# Mutating a minibinder against a bacterial cyclophilin-like domain-containing protein

Target sequence: MSAACPAAAAEKLTITVTVAGKSFTIVLDDSVTTRALTARLPLELRMSDLNGNEKYAALGAPLPTRSERPGQIRAGDFMLFGDDCLVLFYETFPSAYSYTHLGRADDPEGLSQALGDGDVTVLFERKR

Starting binder sequence: MSKYNSIVYKALRLFEMGNPSRKKFLESLSNEELYEVAKILEKYGYEGSEVLIEAIEEVLSER

Co-folded model of the target and the binder:
Amino acid sequence: MSAACPAAAAEKLTITVTVAGKSFTIVLDDSVTTRALTARLPLELRMSDLNGNEKYAALGAPLPTRSERPGQIRAGDFMLFGDDCLVLFYETFPSAYSYTHLGRADDPEGLSQALGDGDVTVLFERKR
Amino acid sequence: MSKYNSIVYKALRLFEMGNPSRKKFLESLSNEELYEVAKILEKYGYEGSEVLIEAIEEVLSER
């Protein structure tokens, strides 16, 4: 019997998102994109509200991309539009656009409430 | 260049949702910003780009 363990996907790549003094976890995909993003953390971003659906902010420097059409955006999805526009969604809706998927919040409802209306400052950090 | 990506994203999403502020947003942009956004839309051909390009042209024509 091979002694090889199952693939080591058991350890999650996660980050902490802090909004208005409350912390939330985003579980990241394991990709060249998300590794590049985590290498730039911590980031404190002033994120703009858009349509009551998402907060977005430009990074100012590109990340690798692998754009795909999700068909549907789900509350809690964390995406990259183009090569540097981070998008944190807090509503579910159908979408025809392509994004690089970064990850997903594990408490989308709590995050949505904390994000609130309007523009908001969001701190992204590697998990302790 | 990264500035233009977020402007393109905002414009696309405002128009996709029919946001009543969508034209006002375009009107807030400089001619340079409008031209650059149109160039990016033509290069990448996002869903809804034709409608957005026409709106940009309308705004420019009113200046």

All structures and binding effects described here were predicted by computation, not measured in a laboratory.

## Step 1: Ser6Val

Ser6Val, in the binder's first helix, was predicted to strengthen binding. Serine had rested against target Tyr56, whereas valine also reached Ala58 and Cys85. Its branched, nonpolar side chain probably suited this hydrophobic patch of strands. Elsewhere, binder Glu47 gained a backbone hydrogen bond to target Tyr97, while binder Asn5 lost its bond to target Asp83. Val6 was kept.

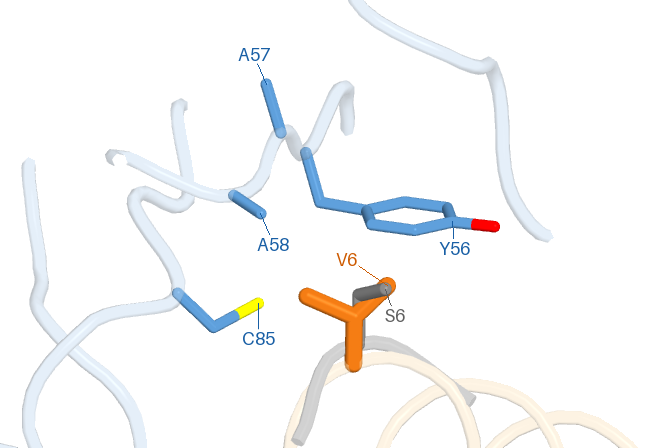
Ser6Val beside target Tyr56, Ala58 and Cys85, with the old side chain gray, the new one orange and target residues blue. These views use one predicted model apiece and draw its polar contacts as dashes; the description keeps to bonds found in a majority of the models.

## Step 2: Val8Lys

Val8Lys, also in the first helix, brought a large predicted loss against the best design so far. Valine had made no steady target contact, yet the lysine variant could not be placed reliably on the target. A long, charged side chain may have disturbed local hydrophobic packing. Val8 stayed.

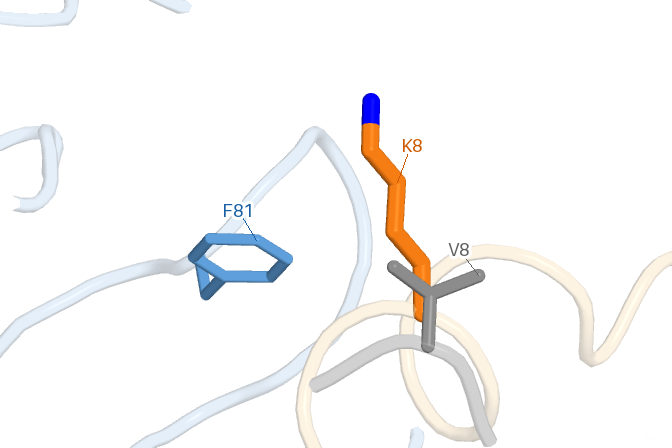
Val8Lys near target Phe81.

## Step 3: Lys3Ser, Lys10Arg and Glu32Arg

Together, Lys3Ser, Lys10Arg and Glu32Arg were predicted to boost binding. In the binder's opening loop, Ser3 formed a hydrogen bond to target Asp84, where lysine had made no lasting contact. On the first helix, Arg10 retained lysine's packing against target Tyr56 and added hydrogen bonds to that residue and the Asp49 backbone, plausibly because arginine offers more donors.

Binder Arg32, in the third helix, stayed clear of the target, and binder Asn5 regained its bond to target Asp83. All three mutations were carried forward, though none could be credited individually.

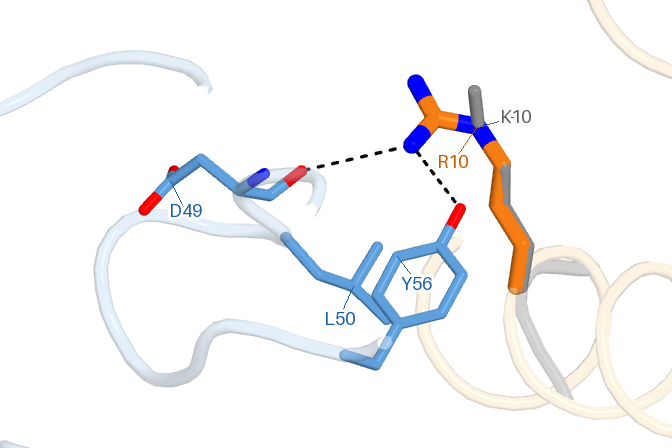
Lys10Arg with target Asp49, Leu50 and Tyr56.

## Step 4: Ser3Gly, Arg13Leu and Glu16Lys

Ser3Gly, Arg13Leu and Glu16Lys were predicted to weaken binding greatly and were dropped. On the first helix, Arg13 had formed a salt bridge with target Glu54 and lain against Leu50, Phe93 and Tyr97. Uncharged leucine reached only target Leu50 and Tyr56. Binder Lys16 merely grazed target Tyr97, where glutamate had packed, while binder Gly3 held target Asp84 through a backbone bond. The lost salt bridge was a plausible cause, but was not tested alone.

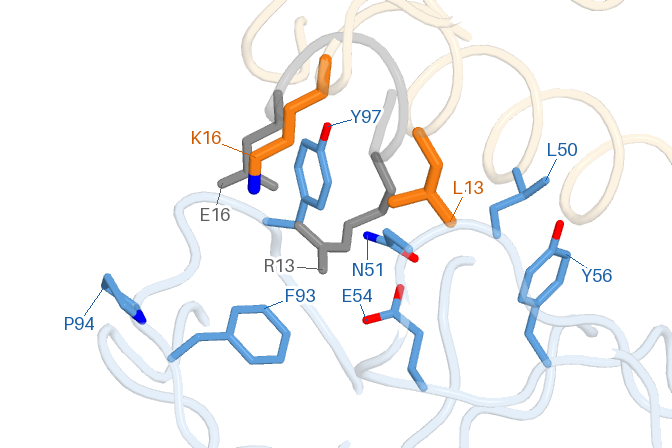
Arg13Leu and Glu16Lys with target Leu50, Glu54, Phe93 and Tyr97.

## Step 5: Arg10Phe, Arg13Tyr and Asn19Lys

With Arg10Phe, Arg13Tyr and Asn19Lys, the design was far less likely to bind, by the model. No dependable complex emerged. Aromatic rings probably could not replace the arginines' polar bonds, and the set also removed binder Asn19, a loop residue hydrogen-bonded to target Asn51. None was kept.

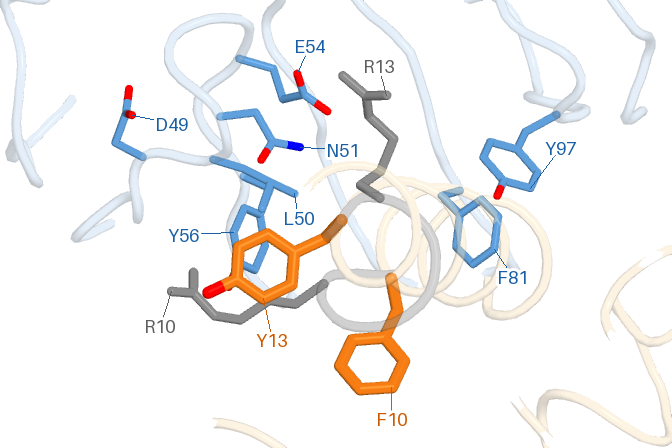
Arg13Tyr and Arg10Phe, overlaid on the earlier design's pose, near target Asp49, Glu54, Tyr56 and Tyr97.

## Step 6: Ser21Gln

Ser21Gln, in the second helix, was predicted to be tolerated, with binding about unchanged. Neither polar side chain engaged the target, and the best design so far kept serine.

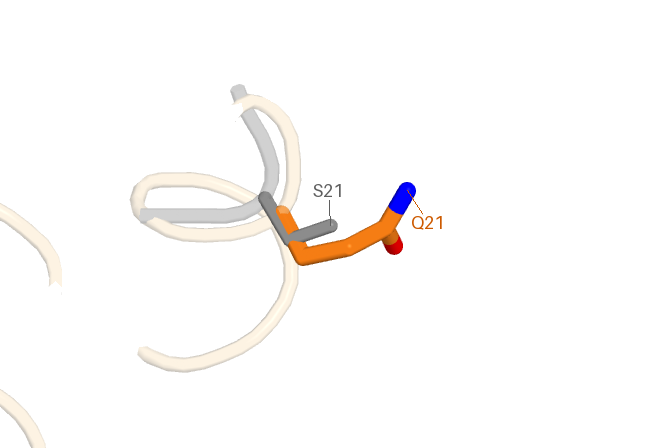
Ser21Gln, with no target residue close enough to draw.

## Step 7: Glu27Lys, Ser49Ala and Glu58Lys

Glu27Lys in the second helix, with Ser49Ala and Glu58Lys in the fourth, gave no clear predicted gain or loss. These positions lay off the interface, which probably explained why even charge reversals mattered little. They were not adopted.

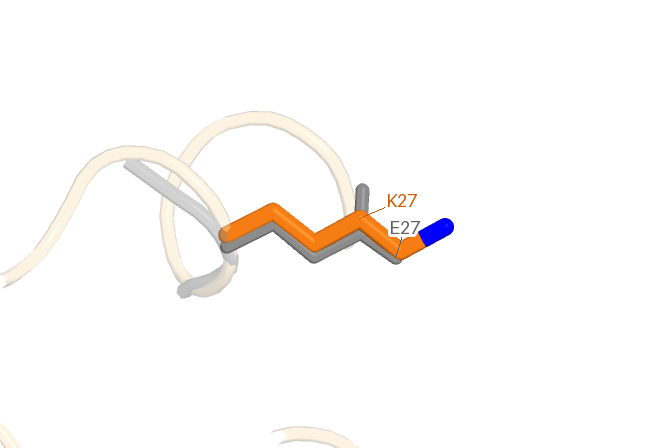
Glu27Lys, with no target residue in drawing range.

## Step 8: Tyr9Glu, Glu16Arg and Met17Ala

Tyr9Glu, Glu16Arg and Met17Ala, all in the first helix, were predicted to be severely damaging. Binder Tyr9 had nestled among target Leu50, Tyr56, Phe81, Cys85 and Val87, hydrogen-bonding to Glu54 and Tyr99. Glutamate would put a negative charge in this largely hydrophobic pocket, next to another acid. That could explain why no reliable binding arrangement was found, although the other mutations may have contributed. The set was discarded.

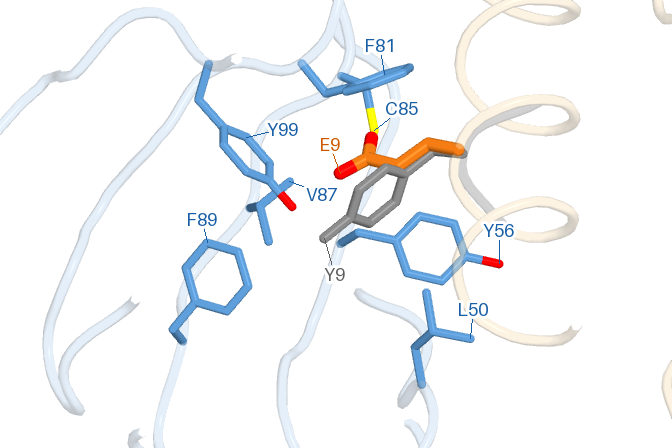
Tyr9Glu, overlaid on the earlier design's pose, among target Leu50, Tyr56, Phe81, Val87 and Tyr99.

## Step 9: Ile7Val

Ile7Val was predicted to be neutral. Although in the first helix, neither residue made steady contact with the target, so trimming a carbon apparently cost little. Ile7 remained.

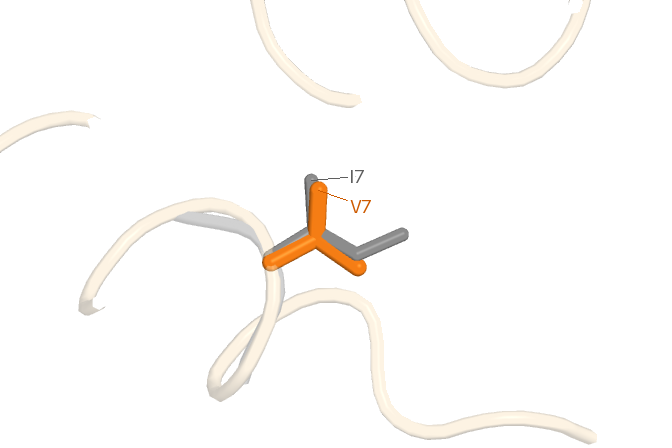
Ile7Val, with no target residue near enough to show.

## Step 10: Asn5Ser, Ser28Thr and Ile40Lys

The combination of Asn5Ser, Ser28Thr and Ile40Lys was predicted to diminish binding and was set aside. Early in the first helix, Asn5 had bridged target Asp83 and Asp84, but the shorter serine bonded only to Asp84. Binder Glu47 also lost its backbone bond to target Tyr97. Thr28 and Lys40, in the binder's second and third helices, lay off the interface, though replacing a hydrophobic isoleucine might have unsettled the fold.

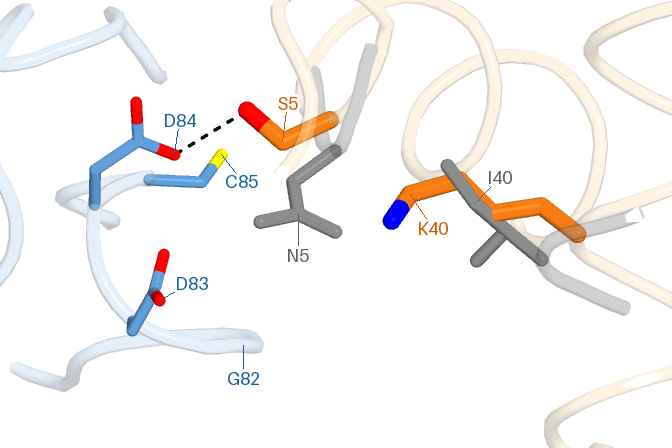
Asn5Ser and Ile40Lys, shown with target Asp83 and Asp84.

## Step 11: Asn5Pro, Arg13Ala and Glu16Val

A large predicted loss followed Asn5Pro, Arg13Ala and Glu16Val. The binder sat differently, and none of these first-helix positions kept a steady target contact. Removing polar anchors from both ends of the helix probably undermined its original placement. The mutations were rejected.

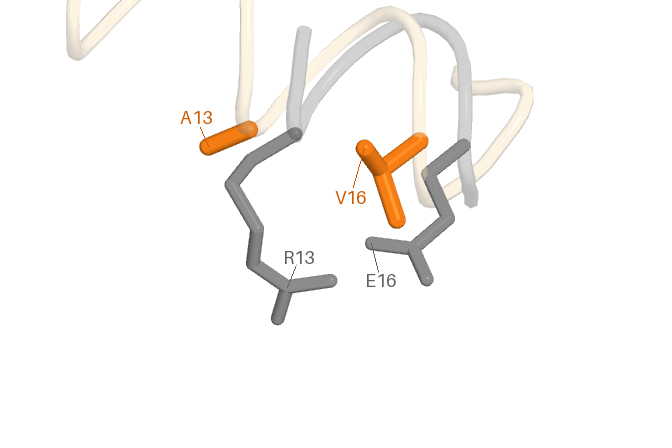
Arg13Ala and Glu16Val, with the old binder overlaid on the new pose and no target residue close enough to draw.

## Step 12: Asn5Pro

Asn5Pro alone was predicted to weaken binding sharply. Proline only brushed target Asp84, and the hydrogen bonds to Asp83 and Asp84 disappeared. Having no hydrogen-bond donor, proline seemed a poor partner for these acids, and its rigid ring may also have strained the helix. Asn5 was retained.

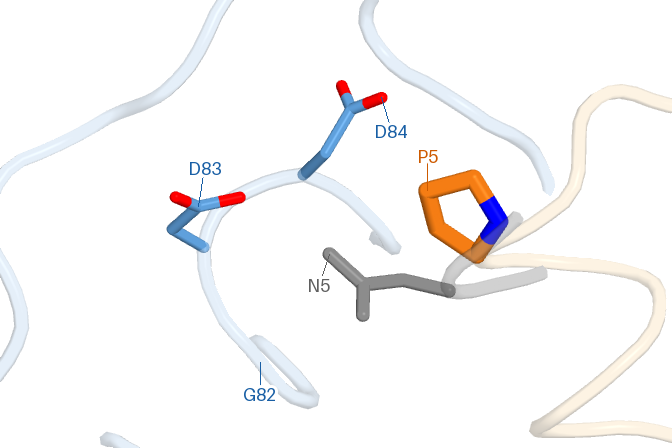
Asn5Pro beside target Gly82, Asp83 and Asp84.

## Step 13: Val8Glu

By the model, Val8Glu made the design less likely to bind. In the best design so far, Val8 now leaned against target Phe81. Glutamate did too, but binder Arg10 lost its bond to target Asp49, and binder Arg13 lost contact with target Asn51 and Tyr97. Together with the lysine result, this suggested that neither charge suited a position beside an aromatic ring. Valine stayed.

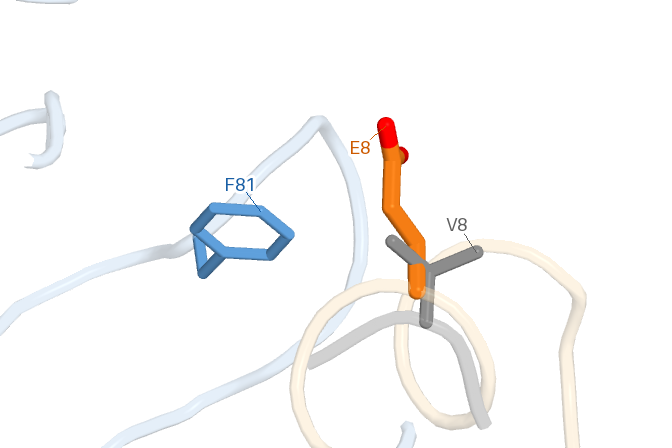
Val8Glu next to target Phe81.

## Step 14: Pro20Lys

Pro20Lys, in the loop after the first helix, was predicted to be advantageous and was carried forward. Neither residue engaged the target directly. However, binder Glu16 gained packing against target Ser95 and hydrogen bonds to Ser95 and the Ala96 backbone. Removing the stiff proline may have let the end of the helix settle against this target loop.

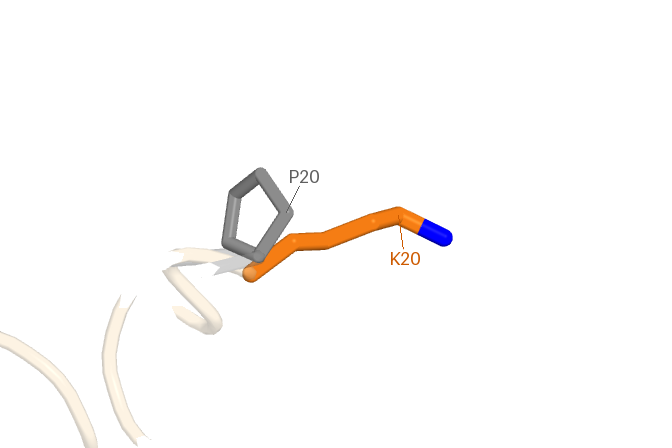
Pro20Lys, with no target residue within drawing distance.

## Step 15: Tyr9Ile

Tyr9Ile produced a large predicted loss and was not kept. The variant found no convincing position on the target. Isoleucine is hydrophobic, but lacks both the ring that had filled the pocket and the hydroxyl suited to target Glu54 and Tyr99. Hydrophobicity alone therefore appeared insufficient here.

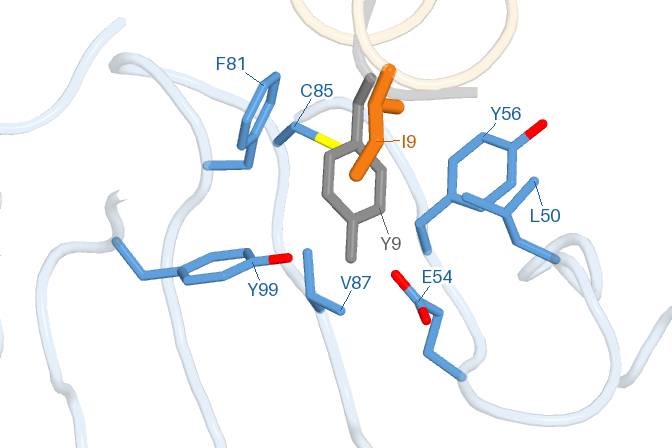
Tyr9Ile, overlaid on the earlier design's pose, among target Glu54, Tyr56, Phe81 and Tyr99.

## Step 16: Met17Val

Met17Val, late in the first helix, was predicted to diminish binding. Methionine had lain against target Asn51, which valine scarcely reached. Binder Glu16 also lost hold of target Ser95, as did binder Tyr46 of target Tyr97. Valine's shorter reach and lower helix preference were both possible causes. Met17 remained.

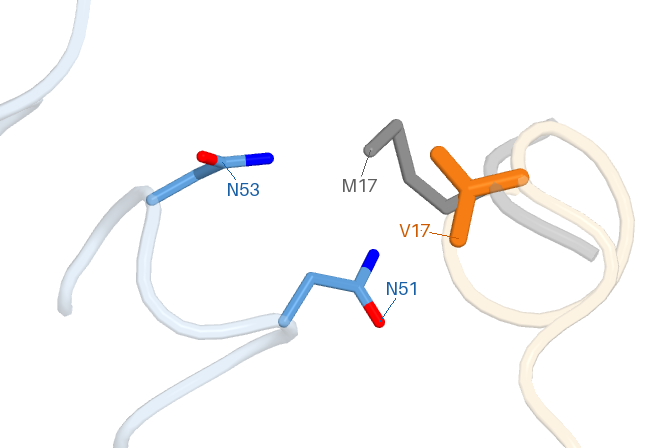
Met17Val near target Asn51 and Asn53.

## Step 17: Ser3Lys, Leu12Ala and Arg32Lys

Ser3Lys, Leu12Ala and Arg32Lys were jointly predicted to be damaging and were dropped. Binder Lys3 gave up the hydrogen bond to target Asp84. In the first helix, Ala12 still touched target Tyr97 but lost leucine's backbone bond to it and its packing against target Phe81. Binder position 32 stayed off the interface. This step alone could not apportion the loss.

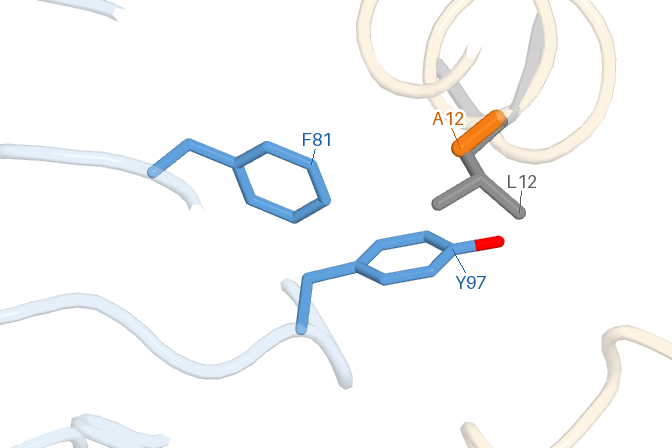
Leu12Ala with target Phe81 and Tyr97.

## Step 18: Leu12Tyr, Glu16Trp and Glu47Ser

Leu12Tyr, Glu16Trp and Glu47Ser were predicted to weaken binding drastically, and no reliable complex was obtained. All three original residues had touched target Tyr97. Bulky rings on the first helix may have crowded that target loop, while serine at binder loop position 47 may have fallen short of it. None was adopted.

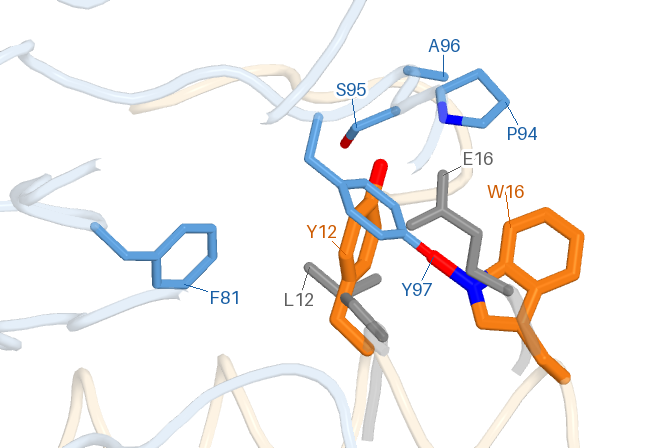
Glu16Trp and Leu12Tyr with target Phe81, Ser95, Ala96 and Tyr97.

## Step 19: Leu12Ala

On its own, Leu12Ala gave a predicted loss. As in step 17, alanine lost the contact with target Phe81 and the backbone bond to Tyr97. Binder Arg13 again slipped off target Tyr97, and binder Glu47 loosened its hold on target Ala96 and Tyr97. This mutation was thus sufficient for those changes, suggesting that leucine's bulk supported neighboring contacts. Leu12 stayed.

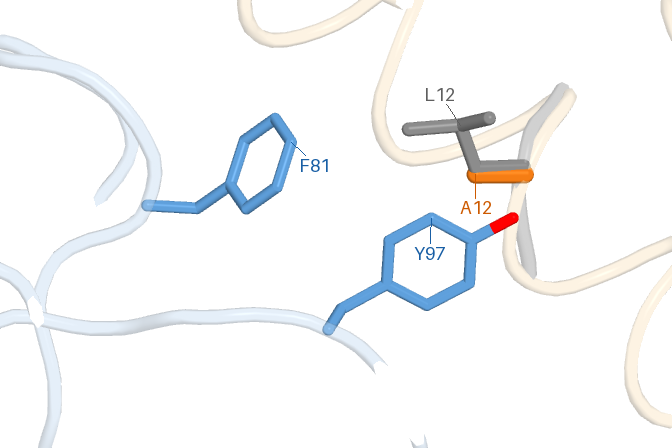
Leu12Ala beside target Phe81 and Tyr97.

## What this target wants from a binder

The best design overall came from step 14 and carried Lys3Ser, Ser6Val, Lys10Arg, Pro20Lys and Glu32Arg, a large predicted gain over the start.

Final binder sequence: MSSYNVIVYRALRLFEMGNKSRKKFLESLSNRELYEVAKILEKYGYEGSEVLIEAIEEVLSER

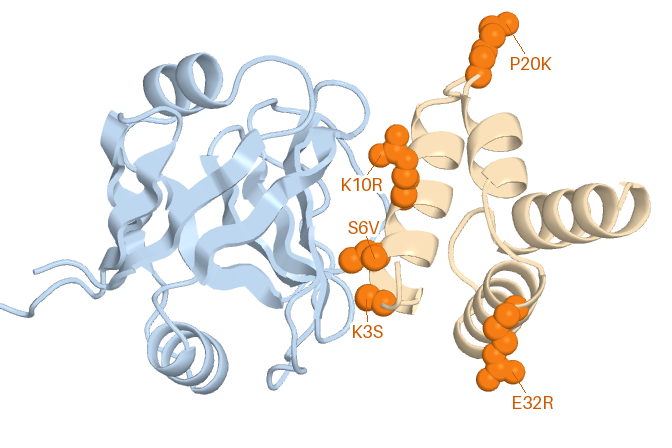
The final complex, with the target pale blue, the binder pale orange and side chains that differ from the start as orange spheres.

The predictions favored an interface carried by the binder's first helix. At its center, Tyr9 supplied a ring for the target's hydrophobic pocket and a hydroxyl for target Glu54 and Tyr99. Around it, they favored nonpolar binder side chains with enough reach: Val6, Val8, Leu12 and Met17.

The preferred rim was polar. Binder Ser3 and Asn5 offered donors to the target's Asp83–Asp84 patch, binder Arg10 bonded to target Asp49 and Tyr56, and binder Arg13 paired with target Glu54. Binder Glu16 and Glu47 met the target loop around Ala96, with lysine preferred over proline at binder position 20. Among these direct polar contacts, only Asn5 was changed alone, so the others' individual importance was less certain.

The predictions argued against charge at binder position 8, proline at 5, replacing Tyr9, and shortening residues 12 or 17. Combinations that removed Arg13 or put large rings at 12 and 16 also fared poorly.